User: The target is a MobA-like NTP transferase domain-containing protein from Micrococcaceae: MTEAPTPGNQRPANTPKAGAGFDALVLAGGRGSRLGGADKAALTLHGQRLVDRVITAARSAGANQVVVIGPPHAGTEADRVVREEPAYGGPLAALAAGIRAVDSEWVMVLACDLQHPLAVATALRTASGMELGDGALLEDEEGHVQWLAGYYRTAAITTACKRLGDEVANAPLRRVLGELELHRIPVGERLSDDIDTPQALATARQSTKPVEPDDARGPGQPGAGRQASAPPTPN

The starting nanobody is: EVQLVESGGGLVQPGRSLTLSCAASGYTNTLFPMGWYRQAPGKQRELVAAIVDGIIIYADSVKGRFTISRDNAKNSIYLQMNSLRPEDTALYYCAAWRAGSPTPRYWGQGTQVTVSS

Predicted structure:
């Protein structure tokens, strides 16, 4: 449904460029080792696959296309599915494979198991109204950057991946993303959490269903902070 | 019709503070993020601060000095601007997005902030 423009609200001179368009990459190829080796792409929350929640969020934030990096079944709702070769080469290898499918100047890179994917994608899209250098990413309350909740200049990732060549296999994301000039967006750990343990999955399943995006309430609806969750990695 | 009305601009000396207010009216339940842009003479409009589902975004040039807040009961946002500098001189616009839009759909008329000795 197209709403007619409101006259006074569309006239400001020199309206800034929103970001120059972006594609989304959703990394869905990891093993769920903390979930007993389960295929993360097949897990569901409230009747929706985790990966589909993230695909939907990226589209709602305005992605030109959504590319899933993972097994073919993970990307049935995506525009494209790609995979690192050999499979299970780690998240940097996945990123290197996925970046080749990106057509836009900017790329939003998202984990497939984000607990709050719409808030994450919307915040990253909104940050594109700033001068970002090479991009922006979320930072949890402990100051840990969230590489798979970020918005990056495609050329910067492409160049860095080419420099590493075959070394992307089994290497950490910071080898590429750590060299970029990035704006950090501080968030509560709950907002940047992912679902990567049986406890986290059970907790998420006990929570209320996410709000539907088609008639968004005023943006002030809080996901009011509860305890800040550390990433569920065991120590 | 969605309307955004800014207030609180003015002339202040460097180092002083101002608070900008923006009241939204109309179909406020359709607004998603809200924020502040500014435009200095001869420059492009830039994002200063935004609130997105409890996530707060600041431009680097204002971090630590400016604070954005939101009062959902009044459908309003505020920008507390401390330690103002001459380079903060600009026309400040309230902005709002609709769900699914990558750029602000609604803009206020702007309120002038001038920081000079």
């Amino acid at each position: 449904m197209t709403e007619a423009p409101t006259p006074g609200n569309q006239r400001p001179a020199n309206t800034p460029k929103a970001g120059a368009g972006f594609d989304a990459l959703v990394l869905a190829g990891g093993r769920g080792s903390r979930l007993g080796g389960a295929d993360k792409a097949a897990l569901t929350l409230h009747g929706q696959r985790l990966v589909d929640r993230v695909i939907t969020a990226a589209r709602s934030a305005g992605a030109n296309q959504v590319v899933v990096i993972g097994p073919p079944h993970a990307g049935t709702e995506a525009d494209r599915v790609v995979r690192e070769e050999p499979a299970y080469g780690g998240p940097l290898a996945a990123l290197a494979a996925g970046i080749r499918a990106v057509d836009s100047e900017w790329v939003m890179v998202l984990a497939c198991d984000l607990q709050h994917p719409l808030a994450v994608a919307t915040a990253l899209r909104t940050a594109s109204g700033m001068e970002l250098g090479d991009g922006a990413l979320l930072e949890d309350e402990e100051g840990h950057v969230q590489w798979l909740a970020g918005y990056y200049r495609t050329a910067a990732i492409t160049t860095a991946c080419k420099r590493l060549g075959d070394e992307v296999a089994n290497a950490p994301l910071r080898r590429v993303l750590g060299e970029l000039e990035l704006h950090r967006i501080p968030v509560g750990e709950r907002l940047s959490d992912d679902i990567d343990t049986p406890q986290a999955l059970a907790t998420a399943r006990q929570s209320t269903k996410p709000v539907e995006p088609d008639d968004a309430r005023g943006p002030g609806q809080p996901g009011a902070g509860r305890q800040a969750s550390a990433p569920p990695t065991p120590n | 019709e969605v309307q955004l009305v800014e207030s609180g601009g003015g002339l202040v000396q460097p180092g002083r503070s101002l608070t900008l207010s923006c009241a939204a009216s109309g179909y406020t339940n359709t607004l998603f993020p809200m924020g502040w842009y500014r435009q200095a003479p001869g420059k492009q409009r830039e994002l200063v601060a935004a609130i997105v589902d409890g996530i707060i975004i600041y431009a680097d040039s204002v971090k630590g000095r400016f604070t954005i807040s939101r009062d959902n009961a009044k459908n309003s946002i505020y920008l507390q601007m401390n330690s103002l500098r001459p380079e903060d001189t600009a026309l400040y616009y309230c902005a709002a997005w609709r769900a699914g839009s990558p750029t602000p759909r609604y803009w206020g008329q702007g309120t002038q902030v001038t920081v000079s000795s």

Where does it sit?

Advisor: It lies across the target helix spanning Leu118 to Gly129, reaching a neighboring strand and loop. CDR2 residues Val52, Ile55 and Ile57 cover a largely nonpolar target patch that includes Ala119, Ala123, Thr126 and Met130, while CDR3's Pro102 rests on target Arg125. Numbering is sequential along each chain. All structures and binding effects here come from computation rather than measurement.

User: What does I55L do?

Advisor: Predicted affinity decreases sharply. Binder Ile55 contacts target Ala119, Ala123, Val187 and Leu191. Leucine keeps the alanines and adds Val120, but loses both loop residues as the pose shifts. Isoleucine's branching probably bridges helix and loop better. The start remains the parent, the best design so far.

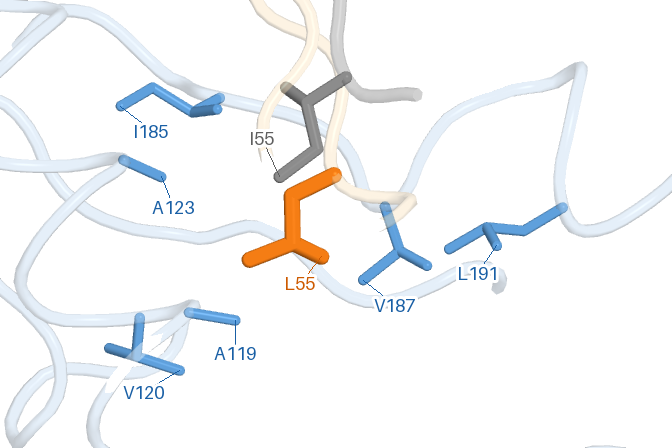
I55L near target Ala119, Ala123, Val187 and Leu191, with the old side chain gray, the new one orange and the target blue. Only one of the repeated predictions is pictured each time, with dashes for its possible hydrogen bonds; the discussion ignores those that don't recur across predictions.

User: And Y58F+Y106L?

Advisor: This variant ranks about the same, so the parent stays. Binder position 58 hydrogen-bonds to target His183 through its backbone, which phenylalanine preserves. Binder Tyr106 has only a glancing contact with target Asn9 to lose.

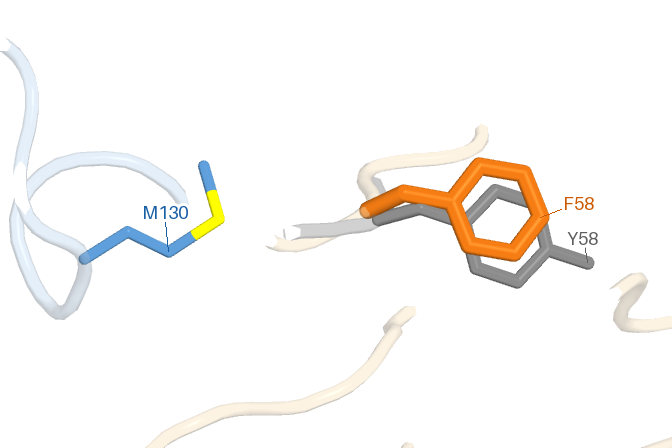
Y58F beside target Met130.

User: How about T30R?

Advisor: The swap is computed to be favorable and joins the parent. The nanobody repositions, but neither threonine nor the longer, positive arginine holds a steady target contact from this CDR1 position, so the contacts leave the gain unexplained.

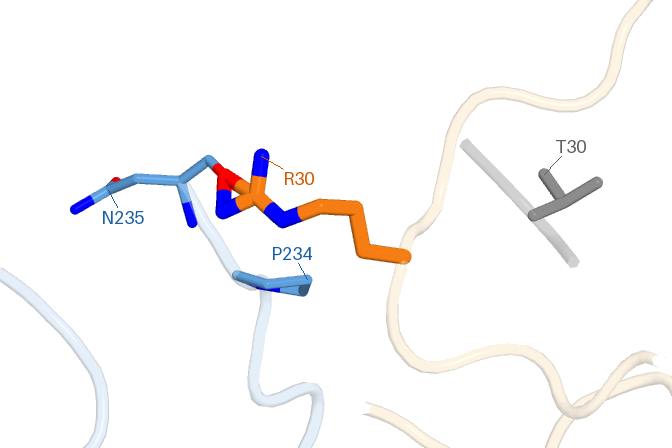
T30R near target Pro234 and Asn235, with the old binder overlaid on the new pose.

User: What happens with A99P?

Advisor: Predicted affinity increases, and the swap is carried forward. Either residue at this CDR3 position only grazes target Ser60, but in the adjusted pose binder Ile55 also reaches target Leu138. Proline restricts the backbone and may steady a useful loop shape.

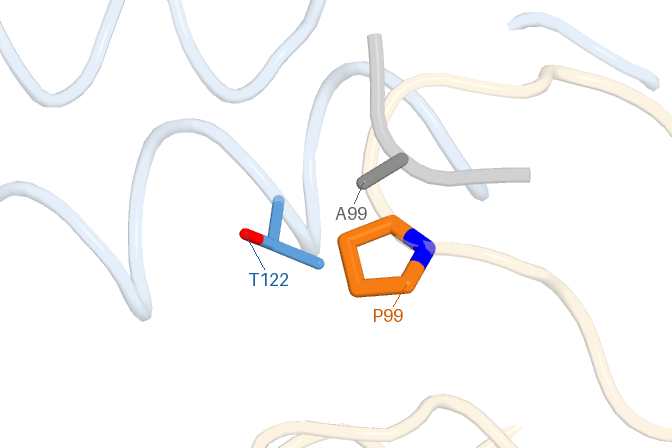
A99P with target Thr122.

User: What about I57F?

Advisor: It ranks far worse. Phenylalanine keeps the contacts with target Thr126, Ala127, Met130 and Ile185 and adds Ala123, but binder Ile55 comes away from target Ala119 and Leu138. The bulkier ring seems to fit at its neighbor's expense.

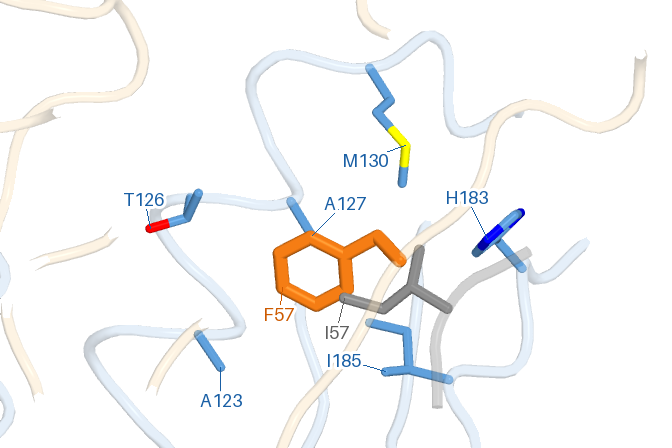
I57F among target Ala123, Thr126, Ala127, Met130 and Ile185.

User: How does R30T+L31I fare?

Advisor: The pair is expected to hurt badly. Binder Leu31 nestles against target Leu118 and Ala119, and binder Arg30 brushes target Val211; neither replacement holds a contact. Binder Gly100 also loses its hydrogen bond to target Arg125. Lost nonpolar packing may matter, but the variant also undoes T30R, so the blame cannot be divided.

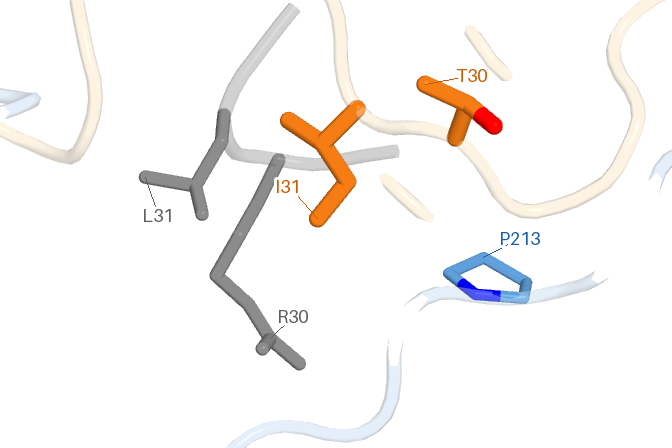
R30T+L31I near target Pro213, with the old binder overlaid on the new pose.

User: And R30S+I55T?

Advisor: Predicted affinity decreases greatly, and no reliable pose emerges. In the parent, Ile55 lies among target Ala119, Val120, Ala123, Leu138, Val187 and Leu191. Smaller, polar threonine plausibly suits that hydrophobic pocket poorly, though removing binder Arg30 may contribute too.

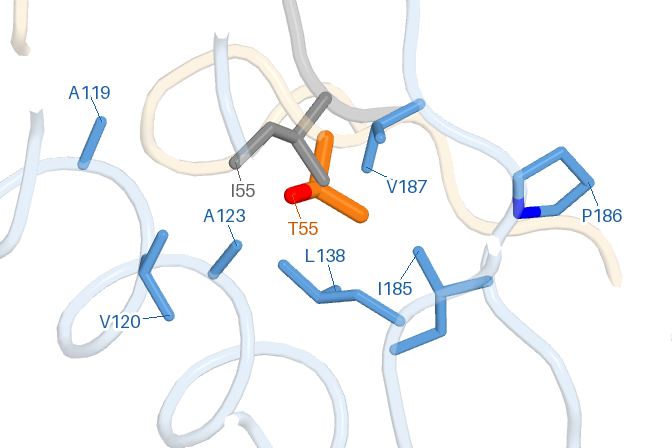
I55T overlaid on the parent's pose, among target Ala119, Val120, Ala123, Leu138 and Val187.

User: What does N29F do?

Advisor: It is computed to be strongly unfavorable. Binder Asn29 skims target Glu212, whereas phenylalanine finds no lasting partner. Despite some new packing elsewhere, binder Leu31 and Pro33 lose their hold on the target helix, suggesting that the large ring disturbs CDR1's placement.

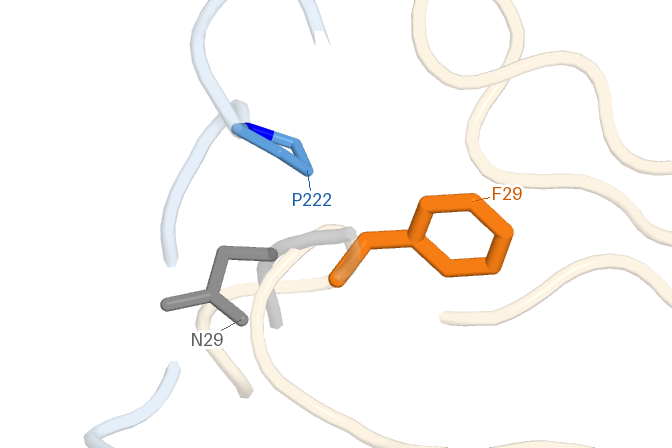
N29F near target Pro222, with the old binder overlaid on the new pose.

User: How about T103G?

Advisor: This variant ranks much worse. Neither residue steadily touches the target, yet binder Gly100 and Pro102 both release target Arg125, while the framework gains contact with target Pro12. Glycine's flexibility may loosen CDR3.

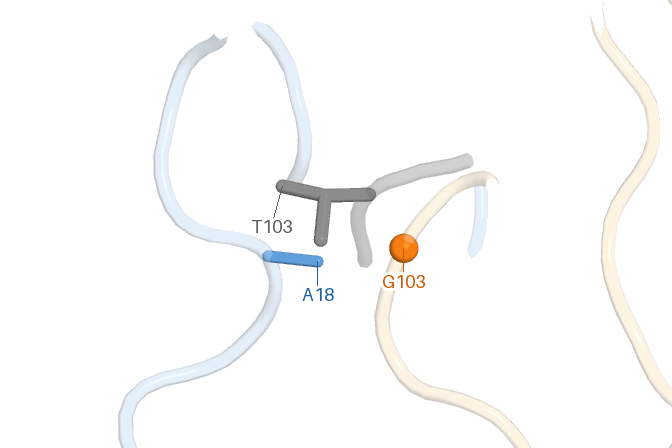
T103G near target Ala18, with the old binder overlaid on the new pose.

User: And R30Y?

Advisor: It is expected to hurt. Tyrosine loses arginine's light touch on target Val211. The binder framework picks up target Pro12, Ala13 and Asn14, but binder Ile55 leaves target Leu138. Positive charge may be useful at position 30, although these contacts don't establish that.

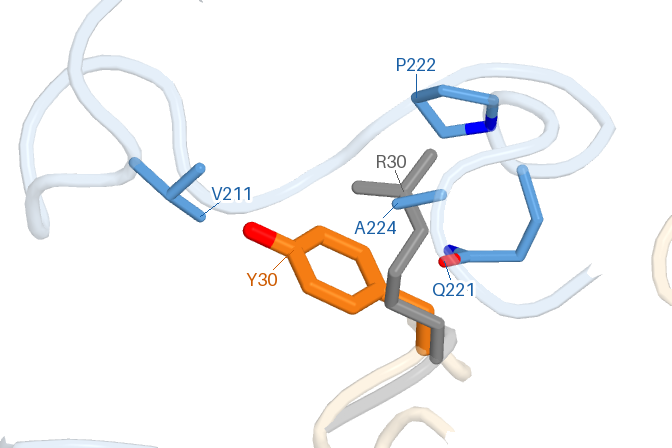
R30Y near target Val211, Gln221 and Pro222, with the old binder overlaid on the new pose.

User: What happens with G100A?

Advisor: Predicted affinity decreases steeply. The binder's backbone hydrogen bond to target Arg125 gives way to faint contacts with target Ser60, Ala61 and Gly62, and binder Leu31 loses target Ala119. This part of CDR3 may need a conformation that even a methyl group hinders.

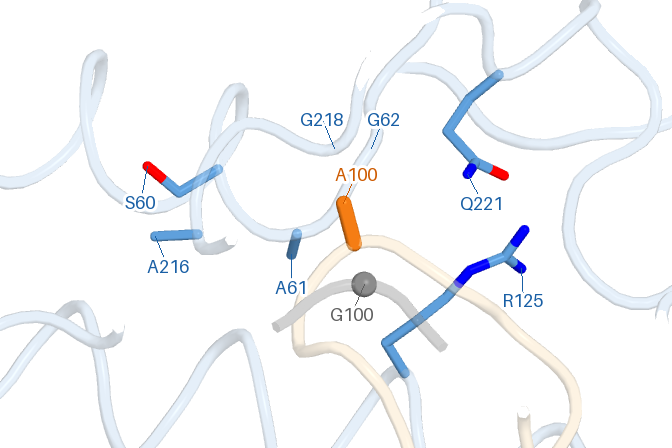
G100A with target Ser60, Ala61, Gly62 and Arg125.

User: What about V52Y?

Advisor: The swap is computed to be very unfavorable, leaving the nanobody's placement uncertain. Binder Val52 sits directly against target Thr122 and Ala123, where there is probably too little room for tyrosine.

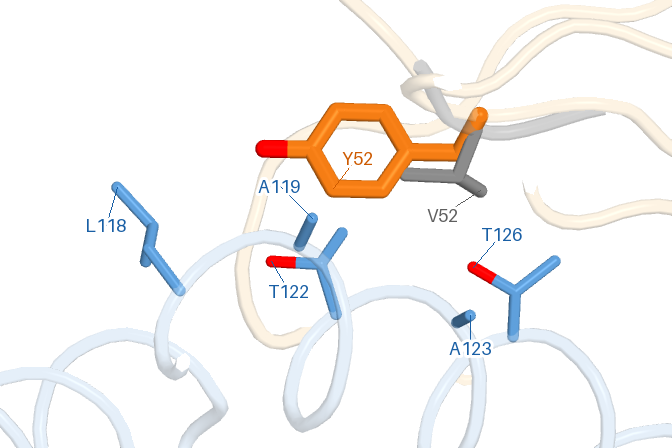
V52Y overlaid on the parent's pose, beside target Thr122, Ala123 and Thr126.

User: How does Y27F+I56K fare?

Advisor: It ranks better and becomes the parent. Binder Phe27 drops tyrosine's marginal contact with target Asp215, while Lys56, like isoleucine, only brushes target Ile185 and Pro186. As the pose moves, binder Ile57 gains target Ala123 and binder Ile55 loses target Leu138. Binder Asp53 meets target Leu191 but nears the likewise negative Glu189. Lysine's charge might offset that repulsion, but neither swap can be credited alone.

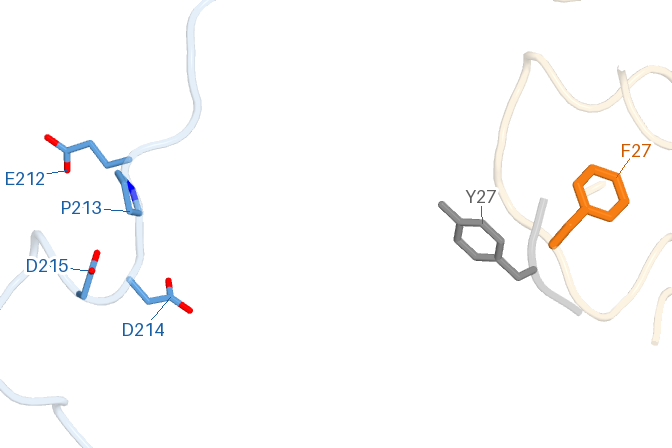
Y27F near target Glu212, Pro213, Asp214 and Asp215.

User: And L31F+G54R?

Advisor: Predicted affinity is essentially unchanged, so the parent stays. Binder Phe31 covers target Leu118 and Ala119 as leucine does. Where glycine hardly reaches the target loop, binder Arg54 lies against its Leu191 and forms a salt bridge with Glu189, while binder Asp53 withdraws from both. Gains and losses may cancel.

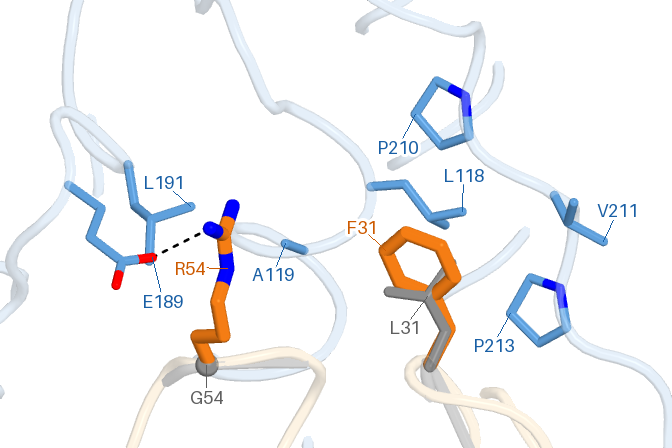
L31F+G54R with target Leu118, Ala119, Glu189 and Leu191, the old binder overlaid on the new pose.

User: What does V52T+P102Q do?

Advisor: It is expected to hurt severely. Binder Thr52 keeps valine's contacts with target Thr122 and Ala123, but brings a hydroxyl into that packing. Binder Gln102 trades target Arg125 for Gly21 and Phe22, and binder Leu31 leaves the helix. New CDR3 backbone hydrogen bonds apparently don't compensate. Added polarity, lost proline rigidity or both could be responsible.

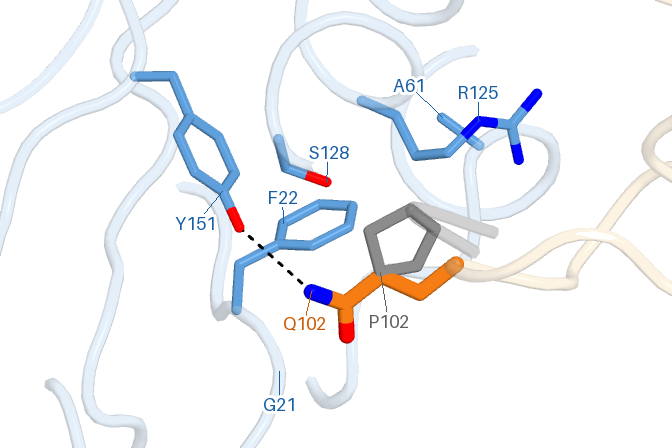
P102Q with target Gly21, Phe22 and Arg125, the old binder overlaid on the new pose.

User: Which design comes out best overall?

Advisor: The one carrying Y27F+T30R+I56K+A99P, which ranks far better than the start and has a confidently predicted interface: EVQLVESGGGLVQPGRSLTLSCAASGFTNRLFPMGWYRQAPGKQRELVAAIVDGIKIYADSVKGRFTISRDNAKNSIYLQMNSLRPEDTALYYCAAWRPGSPTPRYWGQGTQVTVSS

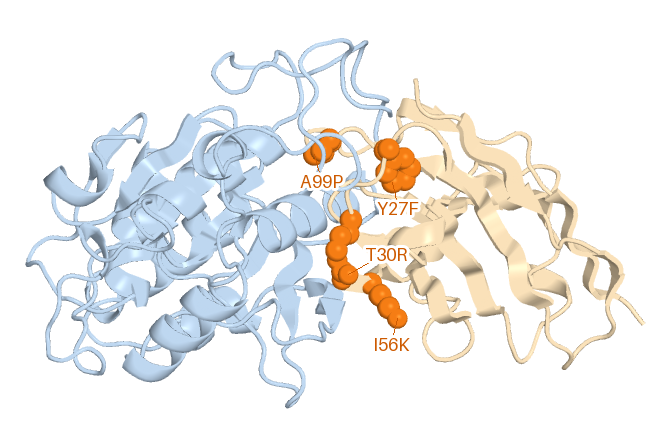
The final complex, with the target pale blue, the binder pale orange and side chains that differ from the start as orange spheres.

User: What does this target want from a binder?

Advisor: The predictions favor compact, beta-branched hydrophobic residues in CDR2: Val52 against the target helix, with Ile55 and Ile57 bridging to the neighboring loop and strand. Binder Leu31 covers target Leu118 and Ala119, and phenylalanine appears tolerated there alongside G54R.

In CDR3, they favor Pro99, Gly100 and Thr103, probably for a loop shape that holds Gly100's backbone and Pro102 against target Arg125. Arginine is preferred at binder position 30 and forms a salt bridge with target Glu189 in the final model, though that contact is absent when it first appears. Binder Phe27 and Lys56 are favored as a pair.

The predictions argue against aromatic bulk at binder positions 29, 52 and 57, altered branching at 55, and swaps that pull CDR1 or CDR3 off the helix, even when they add contacts elsewhere.